Designing an antibody against a cupin domain

A glutamate on one strand of the target, a cupin type-2 domain-containing protein, is held by both a lysine and a tyrosine of the starting antibody Fv. All structures and binding changes here are computational predictions, not observations.

Target sequence: MEKVNADELEYRNTVSGPKYLFRGPRIDWGLIRFLPGETLGAHKHNQVEETFYFTSGTGLFVADGLEYDIAPGDAFRLEPGEVHDVVNNGDEPLDAVFIKHVYRPDDKVSVEP

Starting design: VH: EVQLVESGGGLVQPGGSLRLSCAASGFTFKYLWMHWVRQAPGKGLEWVASIFPIDDRTYYADSVKGRFTISADTSKNTAYLQMNSLRAEDTAVYYCARGSDAVGFLGAMAYWGQGTLVTVSS VL: DIQMTQSPSSLSASVGDRVTITCRASQSINVVVAWYQQKPGKAPKLLIYSDDMLQSGVPSRFSGSRSGTDFTLTISSLQPEDFATYYCQQIDYGEEIIRTFGQGTKVEIK

In silico complex, binder last:
């Protein structure tokens, strides 16, 4: 059994971005924070299913060119190959849990329009 | 590939106006910060303005507030810098720049155009 | 406003030297720093973002760090292509979005 506490971990750049709680061997997941004006960046996973569960803030979820408002409690599941982005167009931090099934660190492909 | 191409530079008299354009290709910039940064001959970099196109929030350096206006036309993938009441000290190469599409960049400028020269002289 | 002081303004070094460049902010809260390289006649190139994150395609001899209000770019073993001018950029992510560059550091051949 392995225990972590999210408050004892840091976001990638200290204040925003991903904060991985567990990385592999089967699931790769954690918390992610977007400050106002930050975006995830349009991308897809070739073989990985990804889920986001938004816990606080508001924003815009973009999937295959369609825009969906984000509110706390919203969840989004992306099949492999679905291009998606997350945009914090609000005035407060946007927080989510993200889950990638399975652990494939090289599976992410940035998408240029 | 990501490309940023500035245009609209030239010679202008003090007090005049000029509009710079930054044509973007290889990405949809609606969701990305766009910036203008200038560099006077032989001098360092000076941030001028930034825009987040999806909600048109804008930010300006104190040296240009009230004189310059940044804007974006997402249907044309083009950012603009309207420069009014130009002064000799506005003489510079003007770069447009784009933020990264990765979280954690917080206004860092990952992609740059090659610049357009603005000369303000009598 | 955050005030950014970059030092030194220039330095001379030889290939293989370890080089450090420092930027100091007036405060450390709600600030991150990016580092850029610029060669004559060229646009700046992003090296480091978020204090210490290496941009894709940038050699690992470049690194960034912070200590309080001091932000440092280090080149562990200077190469011939590294002779250039380096700029820090402070980014305030509080209520105001402010992006201010340091005055630059020219790295020259000794």
């Amino acid at each position: 059994m392995e225990k972590v506490n999210a408050d004892e971990l840091e976001y990638r750049n200290t204040v925003s971005g991903p904060k991985y709680l567990f990385r592999g061997p089967r699931i790769d997941w954690g918390l992610i924070r977007f400050l106002p004006g930050e975006t995830l960046g349009a991308h897809k996973h070739n073989q990985v299913e990804e889920t986001f569960y938004f816990t606080s803030g508001t924003g815009l979820f973009v999937a295959d060119g369609l825009e969906y408002d984000i509110a706390p409690g919203d969840a989004f599941r992306l099949e492999p190959g679905e291009v998606h982005d997350v945009v914090n167009n609000g005035d407060e931090p946007l927080d989510a849990v993200f889950i990638k099934h399975v652990y494939r660190p090289d599976d992410k492909v940035s998408v240029e329009p | 590939e990501v490309q940023l191409v500035e245009s609209g530079g030239g010679l202008v008299q003090p007090g005049g106006s000029l509009r710079l354009s930054c044509a973007a290709s290889g990405f949809t910039f609606k969701y990305l910060w766009m910036h203008w940064v200038r560099q006077a001959p032989g001098k360092g970099l000076e941030w001028v303005a930034s825009i987040f196109p999806i909600d048109d929030r804008t930010y300006y350096a104190d040296s240009v507030k009230g004189r310059f206006t940044i804007s974006a036309d997402t249907s044309k993938n083009t950012a603009y810098l309207q420069m009014n009441s130009l002064r000799a000290e506005d003489t510079a190469v003007y770069y447009c720049a784009r933020g990264s599409d990765a979280v954690g960049f917080l206004g860092a400028m990952a992609y740059w155009g090659q610049g357009t020269l603005v000369t303000v002289s009598s | 406003d955050i005030q950014m002081t970059q030092s030194p303004s220039s330095l001379s070094a030889s290939v293989g030297d370890r080089v450090t460049i420092t930027c100091r902010a007036s405060q450390s809260i709600n600030v991150v720093v990016a580092w850029y390289q610029q060669k004559p006649g060229k646009a700046p190139k992003l090296l480091i973002y978020s204090d210490d994150m290496l941009q894709s395609g940038v050699p690992s001899r470049f690194s960034g760090s912070r200590s309080g209000t001091d932000f440092t770019l280090t080149i562990s073993s200077l190469q011939p292509e590294d002779f250039a001018t380096y700029y820090c950029q402070q980014i305030d992510y509080g209520e105001e979005i402010i992006r201010t560059f340091g005055q630059g550091t020219k790295v020259e051949i000794k």

Antibody residues are marked VH or VL and numbered sequentially along each chain; unmarked residues belong to the target. Each round is compared with the template, the best design so far.

Round 1. VH F27 in CDR-H1 rests on P113, and VH D55 in CDR-H2 grazes N89. Do VH F27->L and D55->N reduce binding? Prediction: No, they increase it, and both enter the template. The leucine only brushes E112 and P113, but the asparagine hydrogen-bonds to the N89 backbone. That bond may outweigh lost packing and hydrogen bonds, though neither substitution is tested alone.

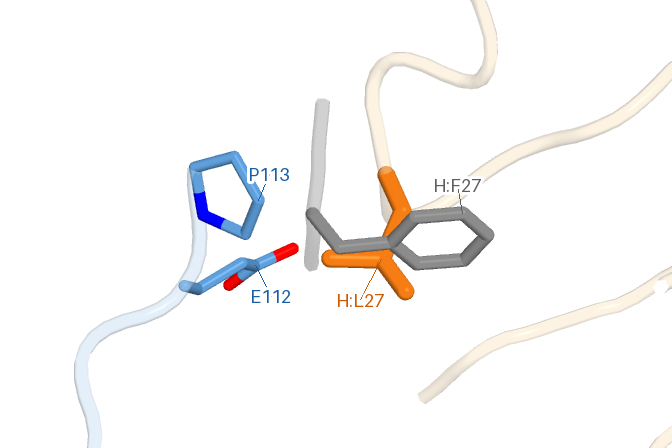
VH F27->L beside E112 and P113, with the old side chain gray, the new one orange and target residues blue. Here and below, any dashes link polar atoms that lie close in one sampled model; the discussion ignores those that don't recur across predictions.

Round 2. VH L106 in CDR-H3 lies against L35 and E38. Is VH L106->E expected to strengthen, weaken or preserve binding? Prediction: Weakens it greatly, by this estimate. No reliable pose emerges, but a negative charge beside E38 would plausibly be repelled.

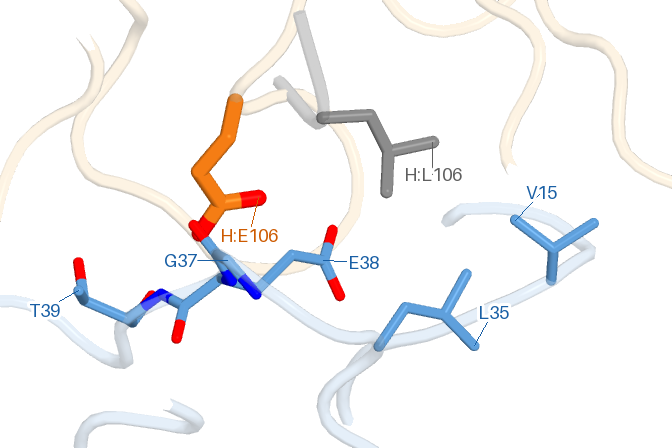
VH L106->E with L35, G37 and E38.

Round 3. VH V103 in CDR-H3 nestles against S16, G17, F34 and L40, while its backbone bonds to N13 and T39. Does VH V103->S strengthen or weaken the complex? Prediction: Weakens it. Serine keeps no lasting contact, and neighbouring backbone bonds to G41 and E38 disappear. A small polar group probably cannot anchor the loop in this hydrophobic patch.

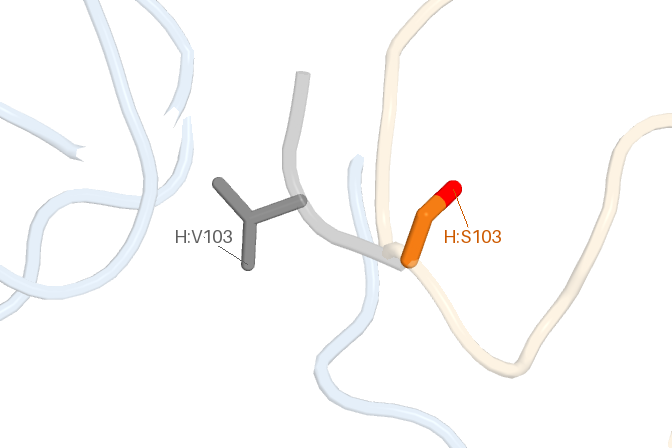
VH V103->S, with no target residue near enough to draw.

Round 4. VH F52 in CDR-H2 covers G37, and VH D101 in CDR-H3 shares a backbone hydrogen bond with G41. What do VH F52->I and D101->P do to the strength of the complex? Prediction: They weaken it sharply. The pose is uncertain, and this round cannot separate losing the aromatic ring from constraining the loop.

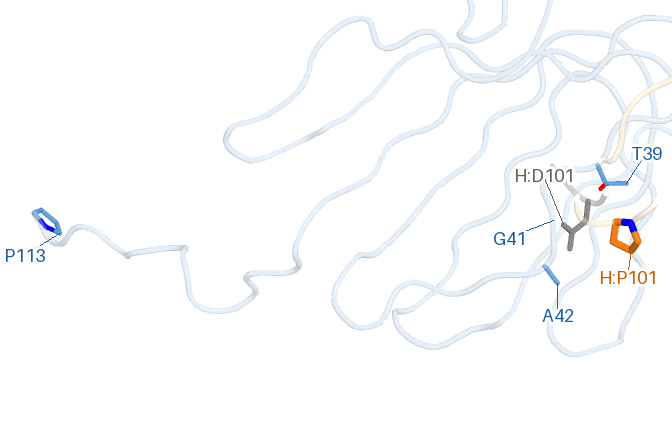
VH D101->P with T39, G41, A42 and P113.

Round 5. VH L106 still touches L35 and E38. Is the VH L106->P variant a stronger binder than the template, or a weaker one? Prediction: A weaker one. Proline meets G37 and E38 but leaves L35, and VH V103 loses S16. The short, rigid ring may fit this surface less well.

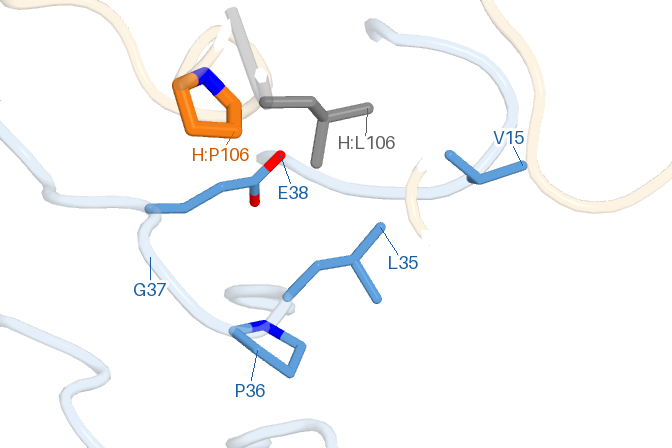
VH L106->P with L35, G37 and E38.

Round 6. VH A102 skims T39 and L40, VH V103 fills the F34 patch, and VL E96 in CDR-L3 has no persistent contact. Do VH A102->G, VH V103->S and VL E96->P reduce binding? Prediction: No, binding roughly holds, and the template stays. The serine again disengages, but in a shifted pose VH F52 gains T39 and V87, and VH R57 bonds to the G90 backbone. These gains may offset the loss.

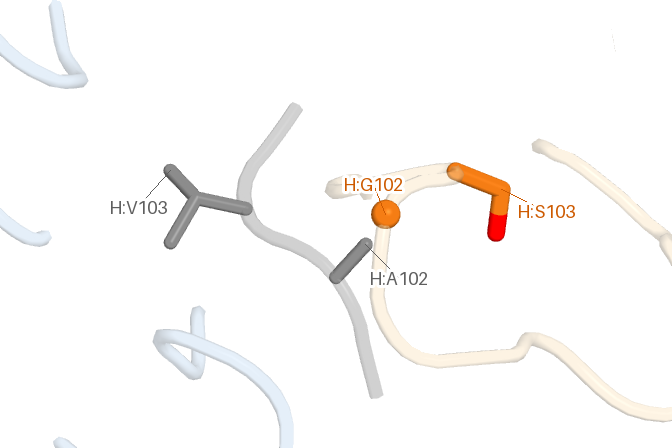
VH V103->S and A102->G, with no target residue within drawing range.

Round 7. VH Y31 in CDR-H1 contacts V62 and V87 and hydrogen-bonds to E67, while VH R57 in CDR-H2 pairs with D91. VH G26 and VH F105 just reach E112 and E38, respectively. Are VH G26->L, Y31->H, R57->L and F105->W likely to strengthen, weaken or preserve binding? Prediction: They weaken it severely, by this estimate. No dependable pose is found. Losing the tyrosine's reach and the arginine's charge are plausible causes, but neither is isolated.

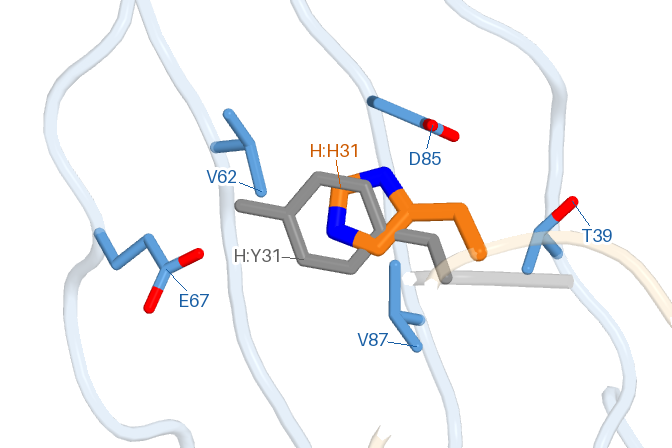
VH Y31->H with V62, E67 and V87.

Round 8. VH D101 sits against G41 and bonds to its backbone. Does VH D101->P alone strengthen or weaken the complex? Prediction: Strengthens it, and the template adopts it. The pose moves, with proline contacting G41, A42, V111, E112 and P113, and VH R98 forming a salt bridge with E112. Broader packing and one less acid near E112 probably help, although VH V103 leaves its patch. This points to VH F52->I as the liability in round 4.

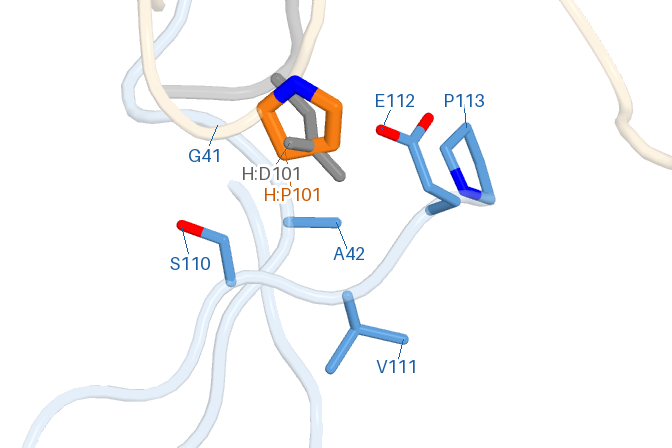
VH D101->P with G41, A42, V111, E112 and P113.

Round 9. VH L27 grazes P113, and VH W33 in CDR-H1 lies on G37 and bonds to its backbone. VH V103 and VL R99 have no stable contacts. What do VH L27->F, W33->D and V103->D, with VL R99->W, do to the complex? Prediction: They weaken it. The phenylalanine regains P113, but VH D33 abandons G37, VH D103 only brushes N13, and VL W99 stays unengaged. Losing the G37 contact is a likely cost, though not isolated.

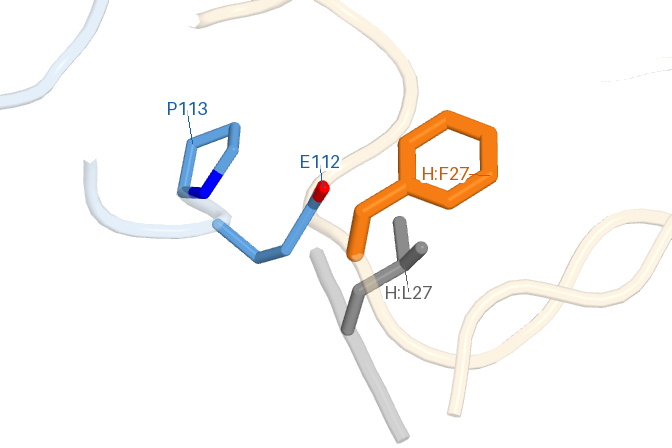
VH L27->F beside E112 and P113.

Round 10. VH Y111 in CDR-H3 lightly touches E112, and VL Y93 in CDR-L3 leans on L35. With VH Y111->V and VL Y93->V, is the binder stronger or weaker than the template? Prediction: Neither; it binds about equally, and the template stays. VL V93 keeps L35, while VH V111 loses contact. As the pose shifts, VH V103 returns to its patch and the E112 salt bridge breaks, perhaps an even trade.

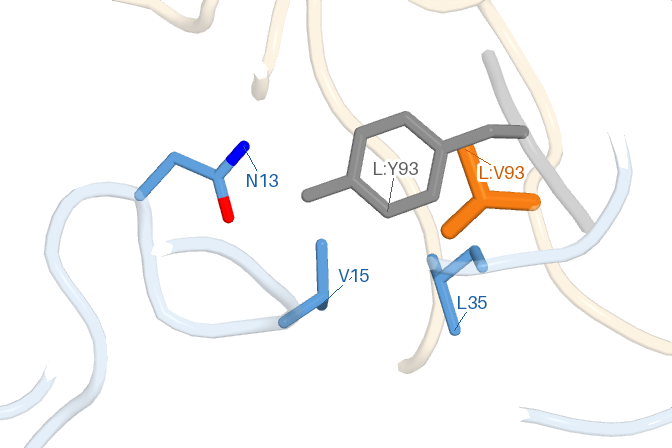
VL Y93->V with N13, V15 and L35.

Round 11. VH Y31 holds V62, E67 and V87, VH W33 holds G37, and VH L106 now only skims E38. Do VH Y31->H, W33->Y and L106->V reduce binding? Prediction: Yes, they reduce it greatly. No trustworthy pose results. Shrinking two well-engaged aromatics may be responsible, but the three effects cannot be separated.

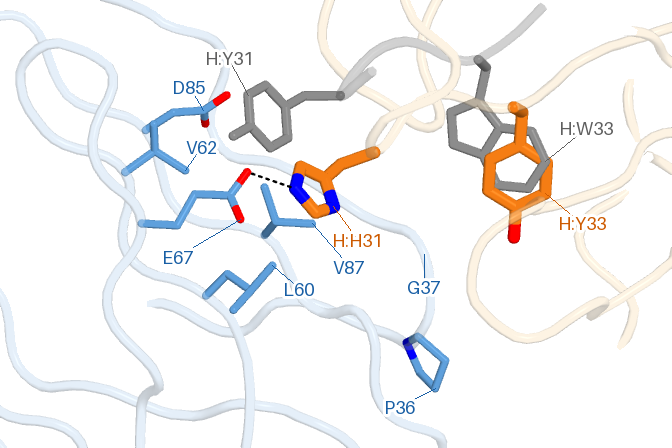
VH Y31->H and W33->Y with G37, V62, E67 and V87.

Round 12. VH I54 in CDR-H2 contacts L60 and N89, VH A102 grazes S110, and VL Y93 rests on L35. Should VH I54->V, VH A102->G and VL Y93->F strengthen, weaken or preserve binding? Prediction: They strengthen it, by this estimate, and all are carried forward. The valine touches more lightly, the phenylalanine adds V15, and both VH G102 and VH V103 bond to the T39 backbone in a shifted pose. Glycine's flexibility may let the loop settle, though credit remains shared.

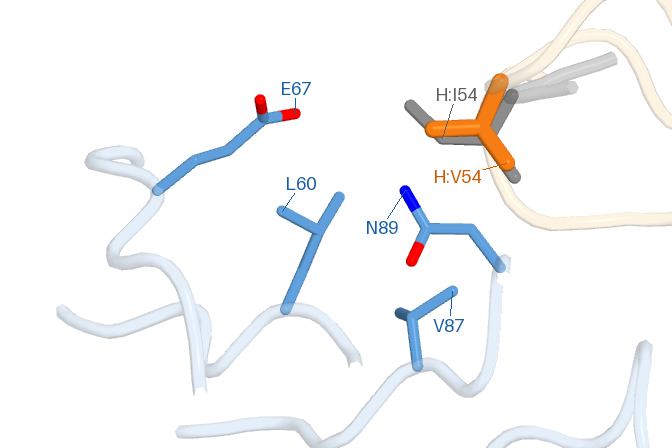
VH I54->V with L60, V87 and N89.

Round 13. VH V103 now meets G17, F34 and E38, besides bonding to T39. Does VH V103->S strengthen or weaken this complex? Prediction: Weakens it. Serine detaches, the pose moves, and adjacent backbone bonds to T39 and E38 vanish. As in round 3, the loop seems to lose an anchor without enough compensation.

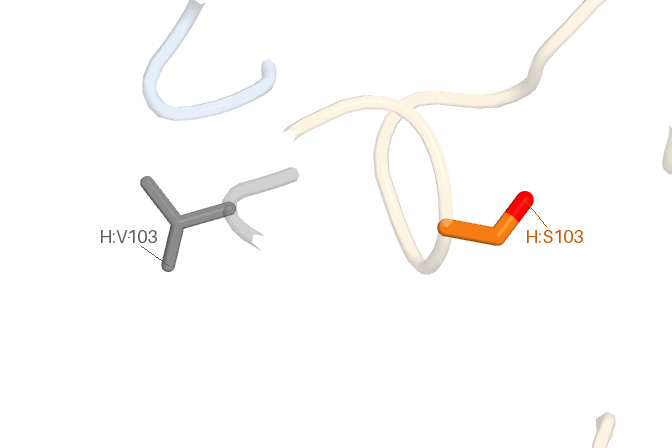
VH V103->S, with no target residue close enough to show.

Round 14. VH W33 bonds to the G37 backbone, and VH F52 spans G37 and N89. What do VH W33->Y and F52->M do to the complex? Prediction: They weaken it substantially. Tyrosine still covers G37 but loses the hydrogen bond, and methionine only skims the loops. Glycine exposes its backbone, which probably suits the original flat rings and the tryptophan's NH donor.

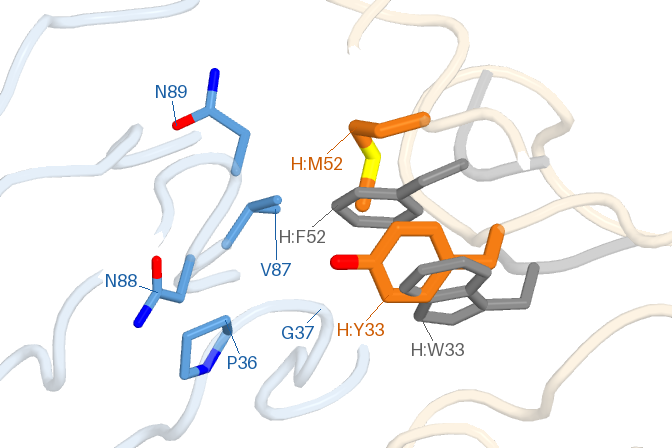
VH F52->M and W33->Y with G37, N88 and N89.

Round 15. VL S50 in CDR-L2 makes slight contact with N13. Is the VL S50->T variant a stronger or weaker binder than the template? Prediction: Neither; it is about equivalent and is not kept. Threonine fits more closely against N13, but one extra methyl apparently adds little.

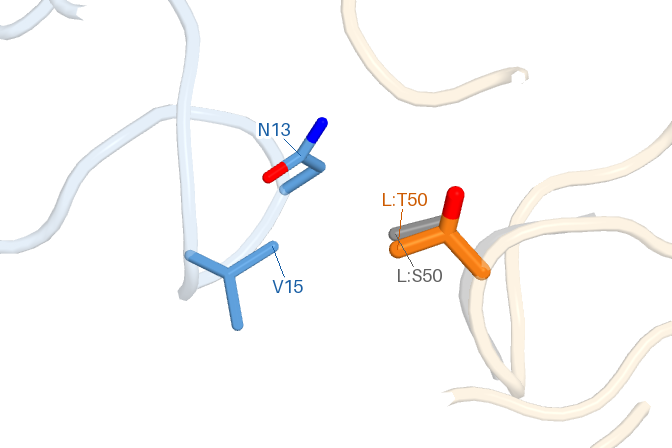
VL S50->T beside N13 and V15.

Round 16. VH K30 in CDR-H1 pairs with E67, and VH V103 occupies the F34 patch. VH L32 and VL V33 (CDR-L1) have no regular target contact. Do VH K30->R, L32->F and V103->S, with VL V33->L, reduce binding? Prediction: No, they increase it, and all four join the template. Arginine keeps the salt bridge, phenylalanine reaches P113, and the shifted pose restores the VH R98 bridge to E112. The serine and the new leucine make no lasting contact. Since the serine alone is unfavorable, the gain presumably depends on its companions.

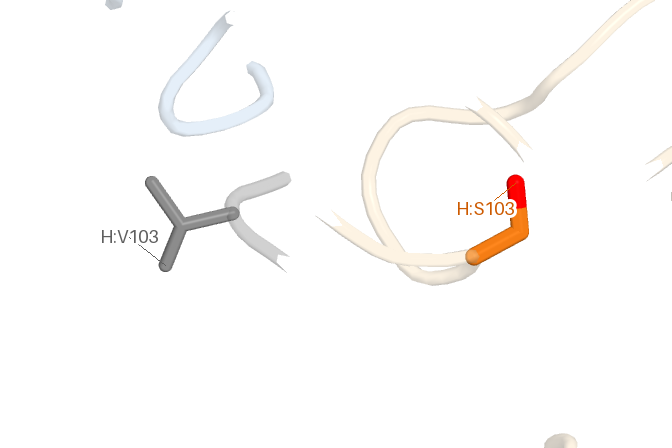
VH V103->S, with no target residue near enough to appear.

Round 17. VH L106 lies against E38. Is VH L106->R expected to strengthen, weaken or preserve binding? Prediction: Strengthens it, by this estimate, and it is kept. Arginine retains the packing, forms a salt bridge with E38 and hydrogen-bonds to S16, while VL F93 moves from V15 and L35 to G37 and E38. Together with round 2, this suggests that charge complementarity matters here.

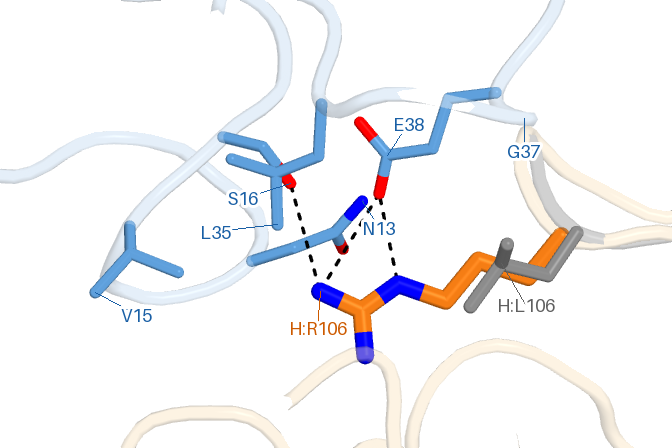
VH L106->R with S16, L35 and E38.

The round 17 design is the best overall, with a confidently modelled interface and far stronger predicted binding than the start.

Final design: VH: EVQLVESGGGLVQPGGSLRLSCAASGLTFRYFWMHWVRQAPGKGLEWVASIFPVNDRTYYADSVKGRFTISADTSKNTAYLQMNSLRAEDTAVYYCARGSPGSGFRGAMAYWGQGTLVTVSS VL: DIQMTQSPSSLSASVGDRVTITCRASQSINVVLAWYQQKPGKAPKLLIYSDDMLQSGVPSRFSGSRSGTDFTLTISSLQPEDFATYYCQQIDFGEEIIRTFGQGTKVEIK

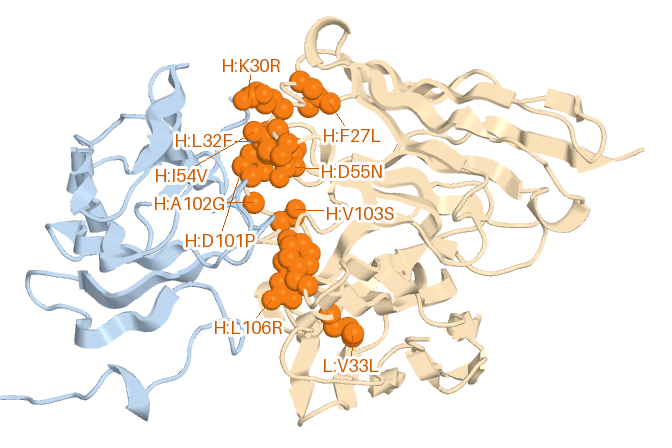
The final complex, with the target pale blue, the binder pale orange and side chains changed from the start as orange spheres.

What does this target want from a binder? The predictions favor positive charges facing its acids: arginines at VH 30, 57, 98 and 106 meet E67, D91, E112 and E38. They also favor aromatics, with VH Y31 on V62, E67 and V87, and VH W33 and VH F52 over G37. Proline at VH 101 suits the surface between G41 and the target's C-terminus, and asparagine at VH 55 offers a donor to the N89 backbone.

The patch around G17, F34 and L40 appears to welcome a hydrophobic side chain. VH V103 supplies it at first, whereas in the final model VH F105 fills it and bonds to the T39 backbone.

The predictions disfavor glutamate or proline at VH 106 and serine at VH 103 without compensating changes. They also argue against replacing the aromatics at VH 31, 33 and 52, although that evidence comes entirely from combined substitutions.